The target is a bacterial protein containing a PTS EIIA type-2 domain, a fold known for relaying phosphoryl groups during sugar uptake. Its binding site combines one face of a helix with neighboring strands and loops, forming a hydrophobic patch bordered by charged side chains.

Target sequence: MKIIDYLKEERIVLSLKSHTKIEAIKELATLLKDAEEITNFDVFLQDVYERENLGSTGIGNGVAIPHARSEAVKDFVIAFGRSVEGVDFNSLDGQPVKLIFLMGTHREKKLNSYLEILAHLTRLLKQQFFREALLKAPTPSAIIEEFKKIEG

The starting design was a 68-residue minibinder with three helices: VAVFSEAFLRLFDRVRRLGAEKAEELGVDPEEFSILFIMFFFMDGDDDADDAEIEEIYEEFMEYKRRQ

Predicted starting complex, target first:
């Protein structure tokens, strides 16, 4: 499974307007509001908030991956948002977050498959050259091309 | 189609199992806890980590969590 198989241009925002974690999660989730994979937007959004409240997904190096396994999601979805100024995610390393990936899947889907995708995305984002490329990308299609390069 | 190497999947499974074991010891939800540890490990750990290194990174993860 590749991230590029699910990441779409309409699910990318390159200049998040939000300055708080709660607002940024909502702004990103709204990109998925009409996705066929989302059967109940309000439930999905609430599930992401509840998961984030259990522990920050700001995992370091300016990256956060808010997510949920939700009854309101029938198949895997992902949205990407970039923040020019950074958002306080209470990250493990204390850095503000500039690269935010919102993920969702159905609650009853295989947990291992979901965890493998998370591990894969994180391993890509470990690479500084890739984070820098995402930060510099001028368009959503350029984001897509960066994923094609690194996953190809 | 599998896009992950066998080496990656073996490492992933070892990290996931350690996370689940520690969640049980702590009495916390293994899914929530394991997800964060897996993401932390793959952000900071080496692709060829042995079990001692995985444990070492787990202790770093716990140090960060205690600050929150």
């Amino acid at each position: 499974m590749k991230i590029i198989d699910y990441l779409k241009e309409e699910r990318i925002v390159l200049s998040l307007k939000s300055h708080t974690k709660i607002e940024a999660i909502k702004e990103l989730a709204t990109l998925l509001k009409d996705a066929e994979e989302i059967t109940n937007f309000d439930v999905f959004l609430q599930d992401v908030y509840e998961r984030e409240n259990l522990g920050s997904t700001g995992i370091g190096n300016g990256v956060a991956i808010p997510h949920a396994r939700s009854e309101a999601v029938k198949d895997f979805v992902i949205a990407f948002g970039r923040s020019v100024e950074g958002v306080d995610f209470n990250s493990l390393d204390g850095q503000p977050v500039k690269l935010i990936f919102l993920m969702g899947t159905h609650r009853e889907k295989k947990l291992n498959s979901y965890l493998e995708i998370l591990a894969h995305l994180t391993r890509l984002l470990k690479q500084q050259f890739f984070r820098e490329a995402l930060l510099k990308a001028p368009t959503p299609s350029a984001i897509i091309e960066e994923f094609k390069k690194i996953e190809g | 189609v599998a896009v992950f190497s066998e080496a990656f999947l073996r490492l992933f499974d070892r990290v996931r199992r350690l996370g689940a074991e520690k969640a049980e010891e702590l009495g916390v939800d293994p899914e929530e806890f394991s997800i964060l540890f897996i993401m932390f490990f793959f952000m900071d750990g080496d692709d060829d980590a042995d079990d001692a290194e995985i444990e070492e990174i787990y202790e770093e993860f716990m140090e960060y969590k205690r600050r929150q």

Binder helix 1 lay against the target helix bearing Leu115, Glu116 and Ala119, helix 2 crossed the patch around target Ile59, Ile65 and Leu118, and helix 3 met target Leu92. All structures and outcomes described here are computed predictions, plausible but untested by experiment.

## Design 1: E32D

The change E32D shortened binder Glu32, a helix 2 residue that lay against target Arg51 and Leu54 and formed a salt bridge with the arginine. It was predicted to leave the binder neither more nor less potent. Aspartate preserved the charge and these contacts, which may explain the tolerance, although binder Met39 lost touch with target Leu118. The change was not kept.

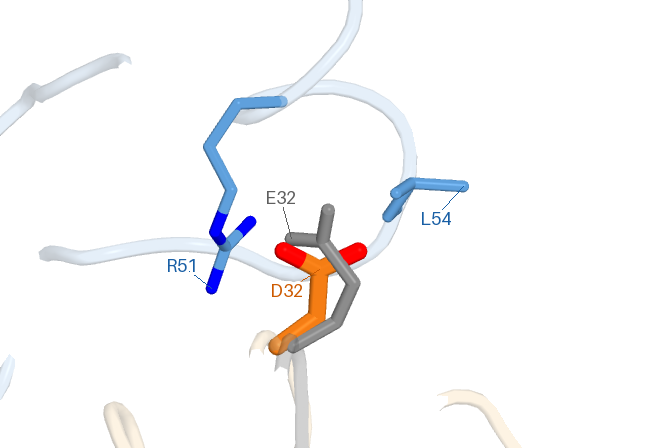
E32D, with the old side chain in gray, the new one in orange, and target Arg51 and Leu54 in blue. These views use one predicted model apiece and draw its polar contacts as dashes; the text goes by what most predictions agree on, which may be fewer bonds.

## Design 2: F12M

In helix 1, F12M replaced a ring that rested on target Leu115, Glu116 and Ala119. Relative to the best design so far, still the start, this variant probably bound about the same. Methionine reached only Glu116, while binder Phe4 gained a contact with target Met1. A flexible hydrophobic chain apparently sufficed, but it was not adopted.

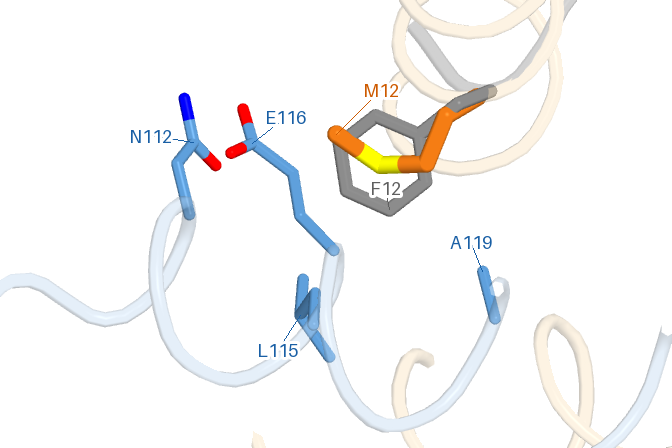
F12M beside target Asn112, Leu115, Glu116 and Ala119.

## Design 3: F12W

F12W enlarged the same binder ring, which faced target Leu115, Glu116 and Ala119. This was a predicted loss for binding, and phenylalanine stayed. The variant could not be placed reliably on the target, so its contacts were unknown. Since methionine had been tolerated, the indole may simply have been too bulky.

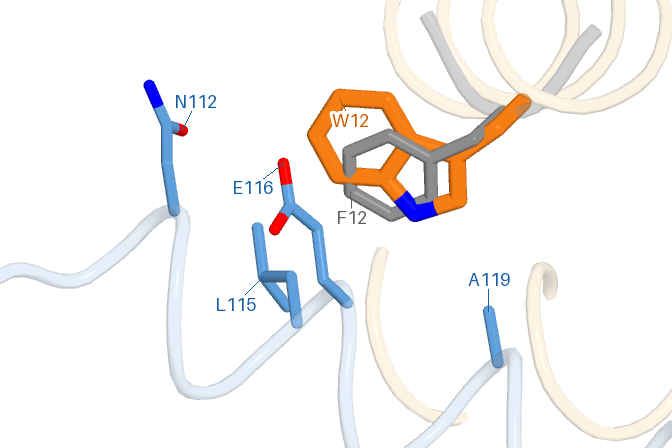
F12W beside target Asn112, Leu115, Glu116 and Ala119.

## Design 4: E32W/F42S

E32W/F42S altered binder helix 2, where Glu32 had paired with target Arg51 and touched Leu54, and Phe42 had covered target Ala119, Thr122 and Arg123. Binding probably deteriorated, and the pair was set aside. No dependable bound structure emerged. Serine may have left a hydrophobic gap, or tryptophan may have crowded its neighbors, but the effects could not be separated.

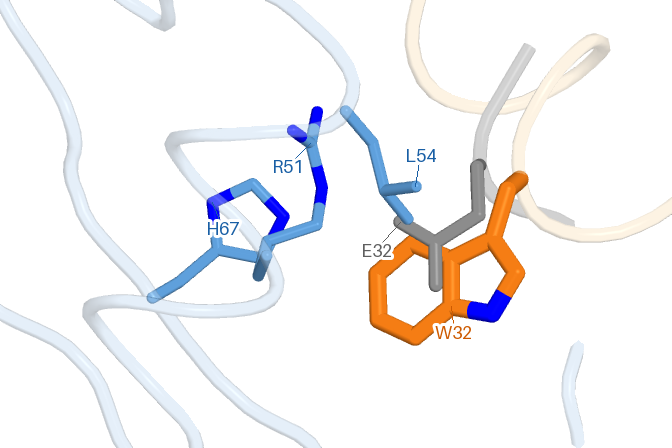
E32W near target Arg51, Leu54 and His67.

## Design 5: F4R/E31Y

F4R/E31Y replaced binder Phe4, a loop residue against target Glu116 and His120, and helix 2 residue Glu31, which touched target Leu111 and formed a salt bridge with Arg69. Predicted potency was essentially unchanged. Binder Arg4 touched target Met1 and paired with Glu116, while Tyr31 lay against target Arg69, Leu111 and Leu115. The salt bridge gained may have offset the one lost. Neither change was retained.

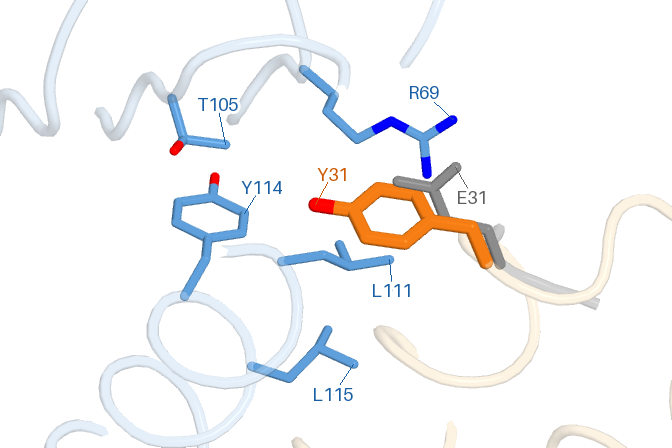
E31Y among target Arg69, Thr105, Leu111, Tyr114 and Leu115.

## Design 6: F40M

F40M exchanged a helix 2 ring that leaned on target Leu92 for methionine. Compared with the best design so far, the variant probably bound equally well. Methionine still met Leu92, suggesting that this contact did not require an aromatic ring, and the binder's hydrogen bonds to target Asn90 and Ser91 were rearranged or lost. The starting design remained the reference.

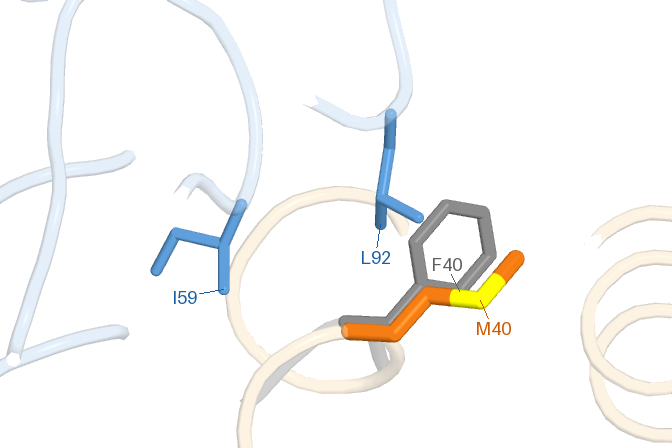
F40M next to target Ile59 and Leu92.

## Design 7: Q68R

At the binder's C terminus, Q68R replaced a glutamine that touched target Leu92 and hydrogen-bonded to the backbone of Asn90 and Ser91. The change was computed to be neutral for binding and was not kept. Arginine bonded to Asn90 and the Ser91 backbone and still touched Leu92, so one long hydrogen-bond donor seemed able to replace another.

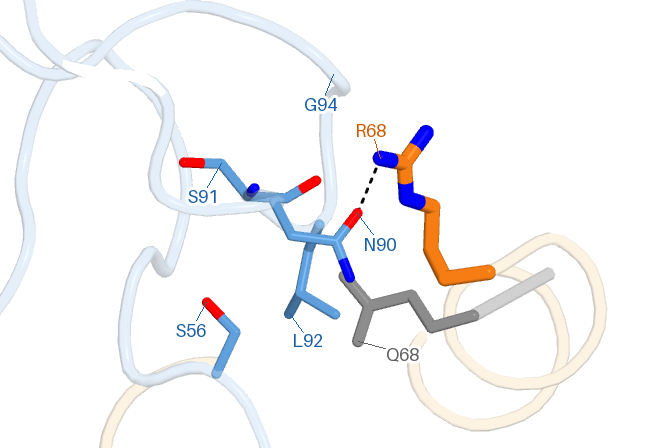
Q68R near target Asn90, Ser91 and Leu92.

## Design 8: L9Y/D46Y

L9Y/D46Y put tyrosines at binder Leu9, which met target Glu116 from helix 1, and Asp46, a loop residue that only grazed target Lys126. Binding probably weakened, and both changes were dropped. The modelled complex was too uncertain to supply an explanation. Added bulk at either position, or the loss of negative charge near a lysine, could have contributed.

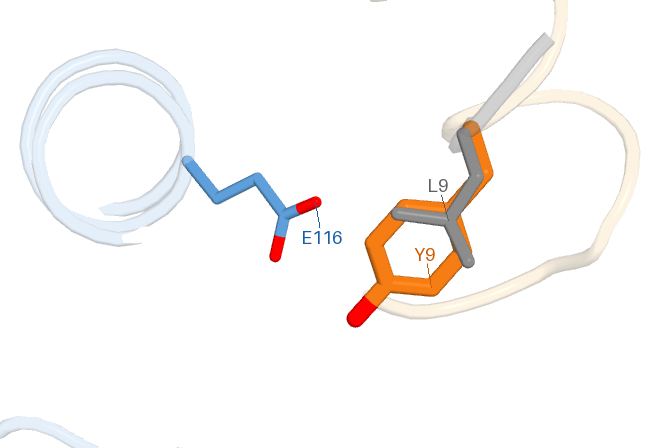
L9Y opposite target Glu116.

## Design 9: L36Y

L36Y enlarged a helix 2 side chain that sat against target Gly55 and Thr57. The resulting binder was predicted to be about as potent as before. Tyrosine lay on target Gly55 and Ser56 and hydrogen-bonded to their backbone. Among other shifts, binder Ile35 lost contact with target His67, and binder Met39 with target Thr57. Gains and losses may have cancelled, and leucine stayed.

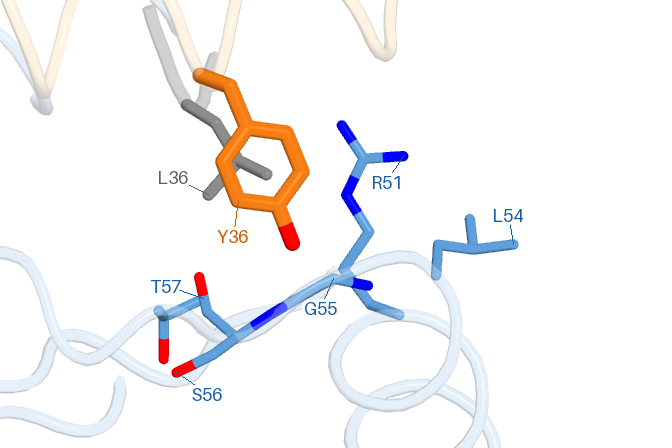
L36Y alongside target Gly55, Ser56 and Thr57.

## Design 10: I35A

I35A trimmed binder Ile35, which pressed against target His67, Leu115 and Leu118 from helix 2. Relative to the best design so far, this variant probably bound far better. Alanine scarcely reached those residues, but binder Met39 now met His67. The branched isoleucine may have been too large for this spot, preventing the helix from settling comfortably. I35A was carried forward into the designs that followed.

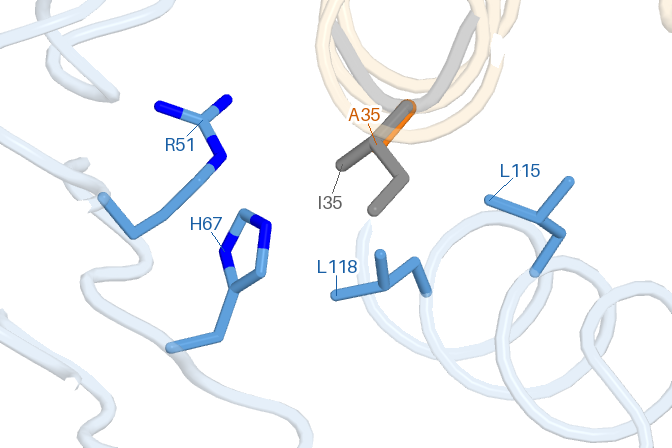
I35A facing target Arg51, His67, Leu115 and Leu118.

## Design 11: L36Q/D47E

L36Q/D47E changed binder Leu36, which rested on target Gly55 and Thr57, and the loop residue Asp47, which only brushed target Arg123 and Lys126. The pair was a predicted loss for binding and was discarded. Glu47 formed a salt bridge with Arg123, but Gln36 made little contact, and binder Glu32 no longer packed against target Arg51. Poorer packing may have outweighed the new ion pair, although neither change was tested alone.

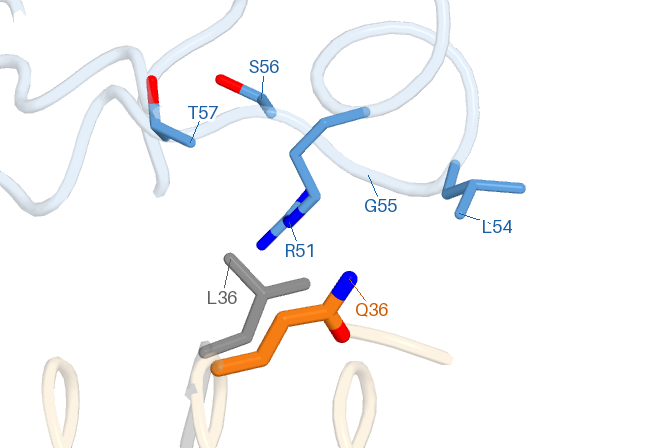
L36Q near target Arg51, Leu54, Gly55 and Thr57.

## Design 12: Y64A

In helix 3, Y64A removed a ring that lay against target Leu92. Binding probably improved. Alanine still touched Leu92, so the contacts alone did not explain the gain; perhaps the smaller side chain accommodated the target loop more easily. I35A/Y64A became the best design so far.

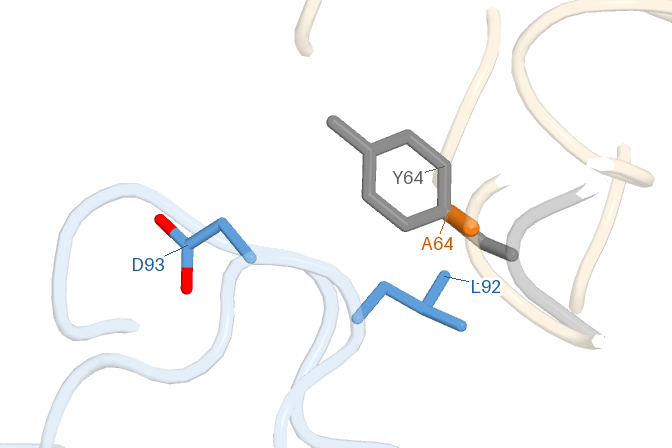
Y64A beside target Leu92 and Asp93.

## Design 13: F8Y/S34K

F8Y/S34K added a hydroxyl to binder Phe8, which met target Ala119, His120 and Arg123 from helix 1, and lengthened Ser34 in helix 2, which hardly reached target Leu115. The changes were predicted to make the binder far less potent and were rejected. Tyr8 retained only Arg123, Lys34 lay on Leu115, and binder Phe4 and Leu9 both lost target Glu116. Either polar group could have disturbed the hydrophobic packing, and a new salt bridge from binder Asp47 to Arg123 apparently did not compensate.

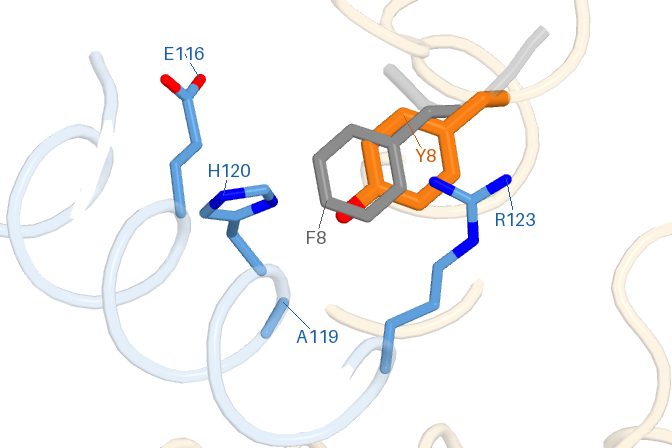
F8Y with target Glu116, Ala119, His120 and Arg123.

## Design 14: A2G/Q68F

A2G/Q68F altered both ends of the binder. Ala2 had touched target Lys2 and shared a backbone hydrogen bond with Met1, while Gln68 had touched target Leu92 and bonded to the Asn90 backbone. The variant probably bound far worse than the best design so far and was not kept. Gly2 retained only its backbone bond, and Phe68 only the Leu92 contact. A more flexible N terminus, the lost C-terminal hydrogen bond, or both may have been responsible.

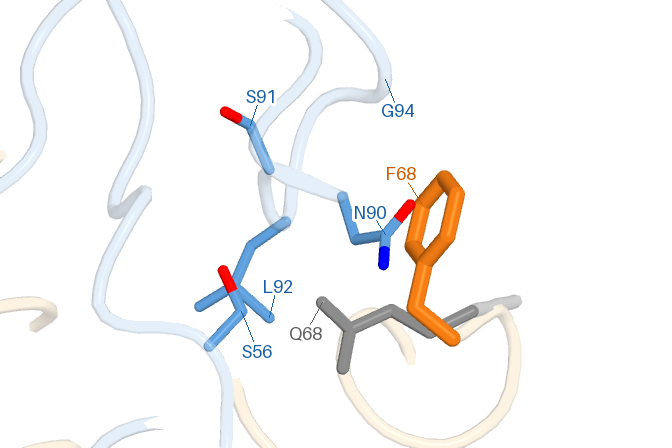
Q68F near target Asn90, Ser91 and Leu92.

## Design 15: E32V

E32V removed the charge of binder Glu32, which by now lay against target Arg51 and Leu54 and hydrogen-bonded to the arginine through its own backbone. The change was predicted to be neutral for binding. Valine lost the hydrogen bond but touched both residues, suggesting that an acid was unnecessary here. I35A/Y64A remained the best design so far.

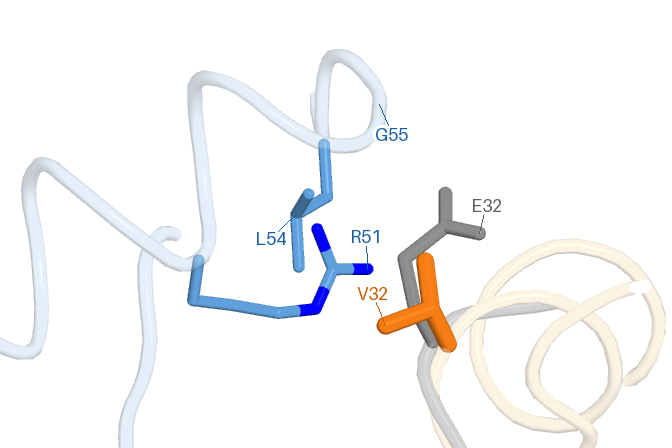
E32V beside target Arg51, Leu54 and Gly55.

## Design 16: E32V/D44F

E32V/D44F combined the same change opposite target Arg51 and Leu54 with replacement of binder Asp44, which only skimmed target Asn61 from the end of helix 2. Binding probably improved, and both changes were kept. Val32 packed as before, and Phe44 lay against target Gly60 and Asn61, although binder Met39 lost target His67. Because E32V alone had been neutral, the gain most likely came from D44F, whose flat ring could cover a loop that aspartate had left largely bare.

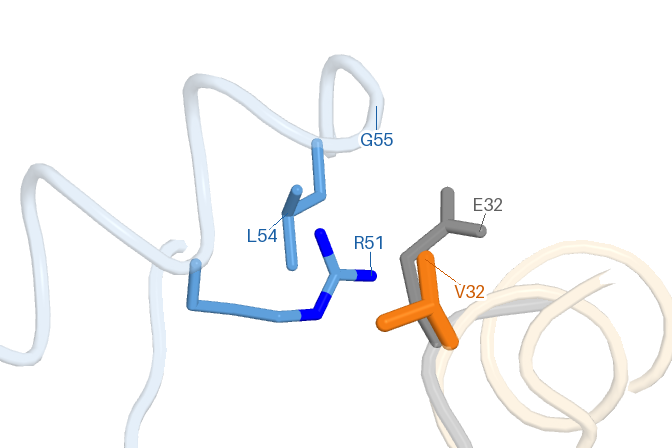
E32V, from the E32V/D44F pair, with target Arg51, Leu54 and Gly55.

## The design and its target

The best design overall carried E32V/I35A/D44F/Y64A. It was predicted to bind far better than the start, and its interface was modelled with confidence.

Its sequence was: VAVFSEAFLRLFDRVRRLGAEKAEELGVDPEVFSALFIMFFFMFGDDDADDAEIEEIYEEFMEAKRRQ

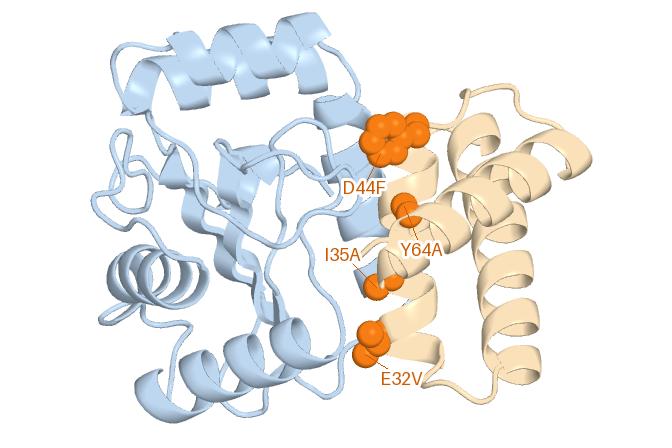
The whole final complex, with the target in pale blue, the binder in pale orange, and side chains that differ from the start as orange spheres.

The predictions favored a largely hydrophobic binding face. Binder Phe8, Phe12, Ile38 and Phe42 covered the target helix from Leu115 to Arg123, while Met39 and Met43 reached the patch around target Ile59. Binder Phe40, Phe61 and Ala64 gathered around target Leu92. Polar links lay at the edges, joining binder Glu31 to target Arg69, Asp47 to target Arg123, and Gln68 to the backbone of target Asn90.

Within this arrangement, side-chain size appeared to matter most. The predictions favored alanine over isoleucine at binder position 35 by a wide margin, alanine over tyrosine at 64, and phenylalanine over aspartate at 44. They tolerated aspartate or valine at 32, methionine at 12 or 40, tyrosine at 36, and arginine at 68.

They argued against tryptophan at binder position 12. With less certainty, because these changes came in pairs, they also discouraged more polar side chains at 8, 34 and 42, glutamine at 36, glutamate at 47, glycine at 2, and large aromatic rings at 9, 32, 46 and 68. Overall, the favored binder was small opposite target His67 and Leu118, aromatic over target Gly60 and Asn61, and hydrophobic along the target helix.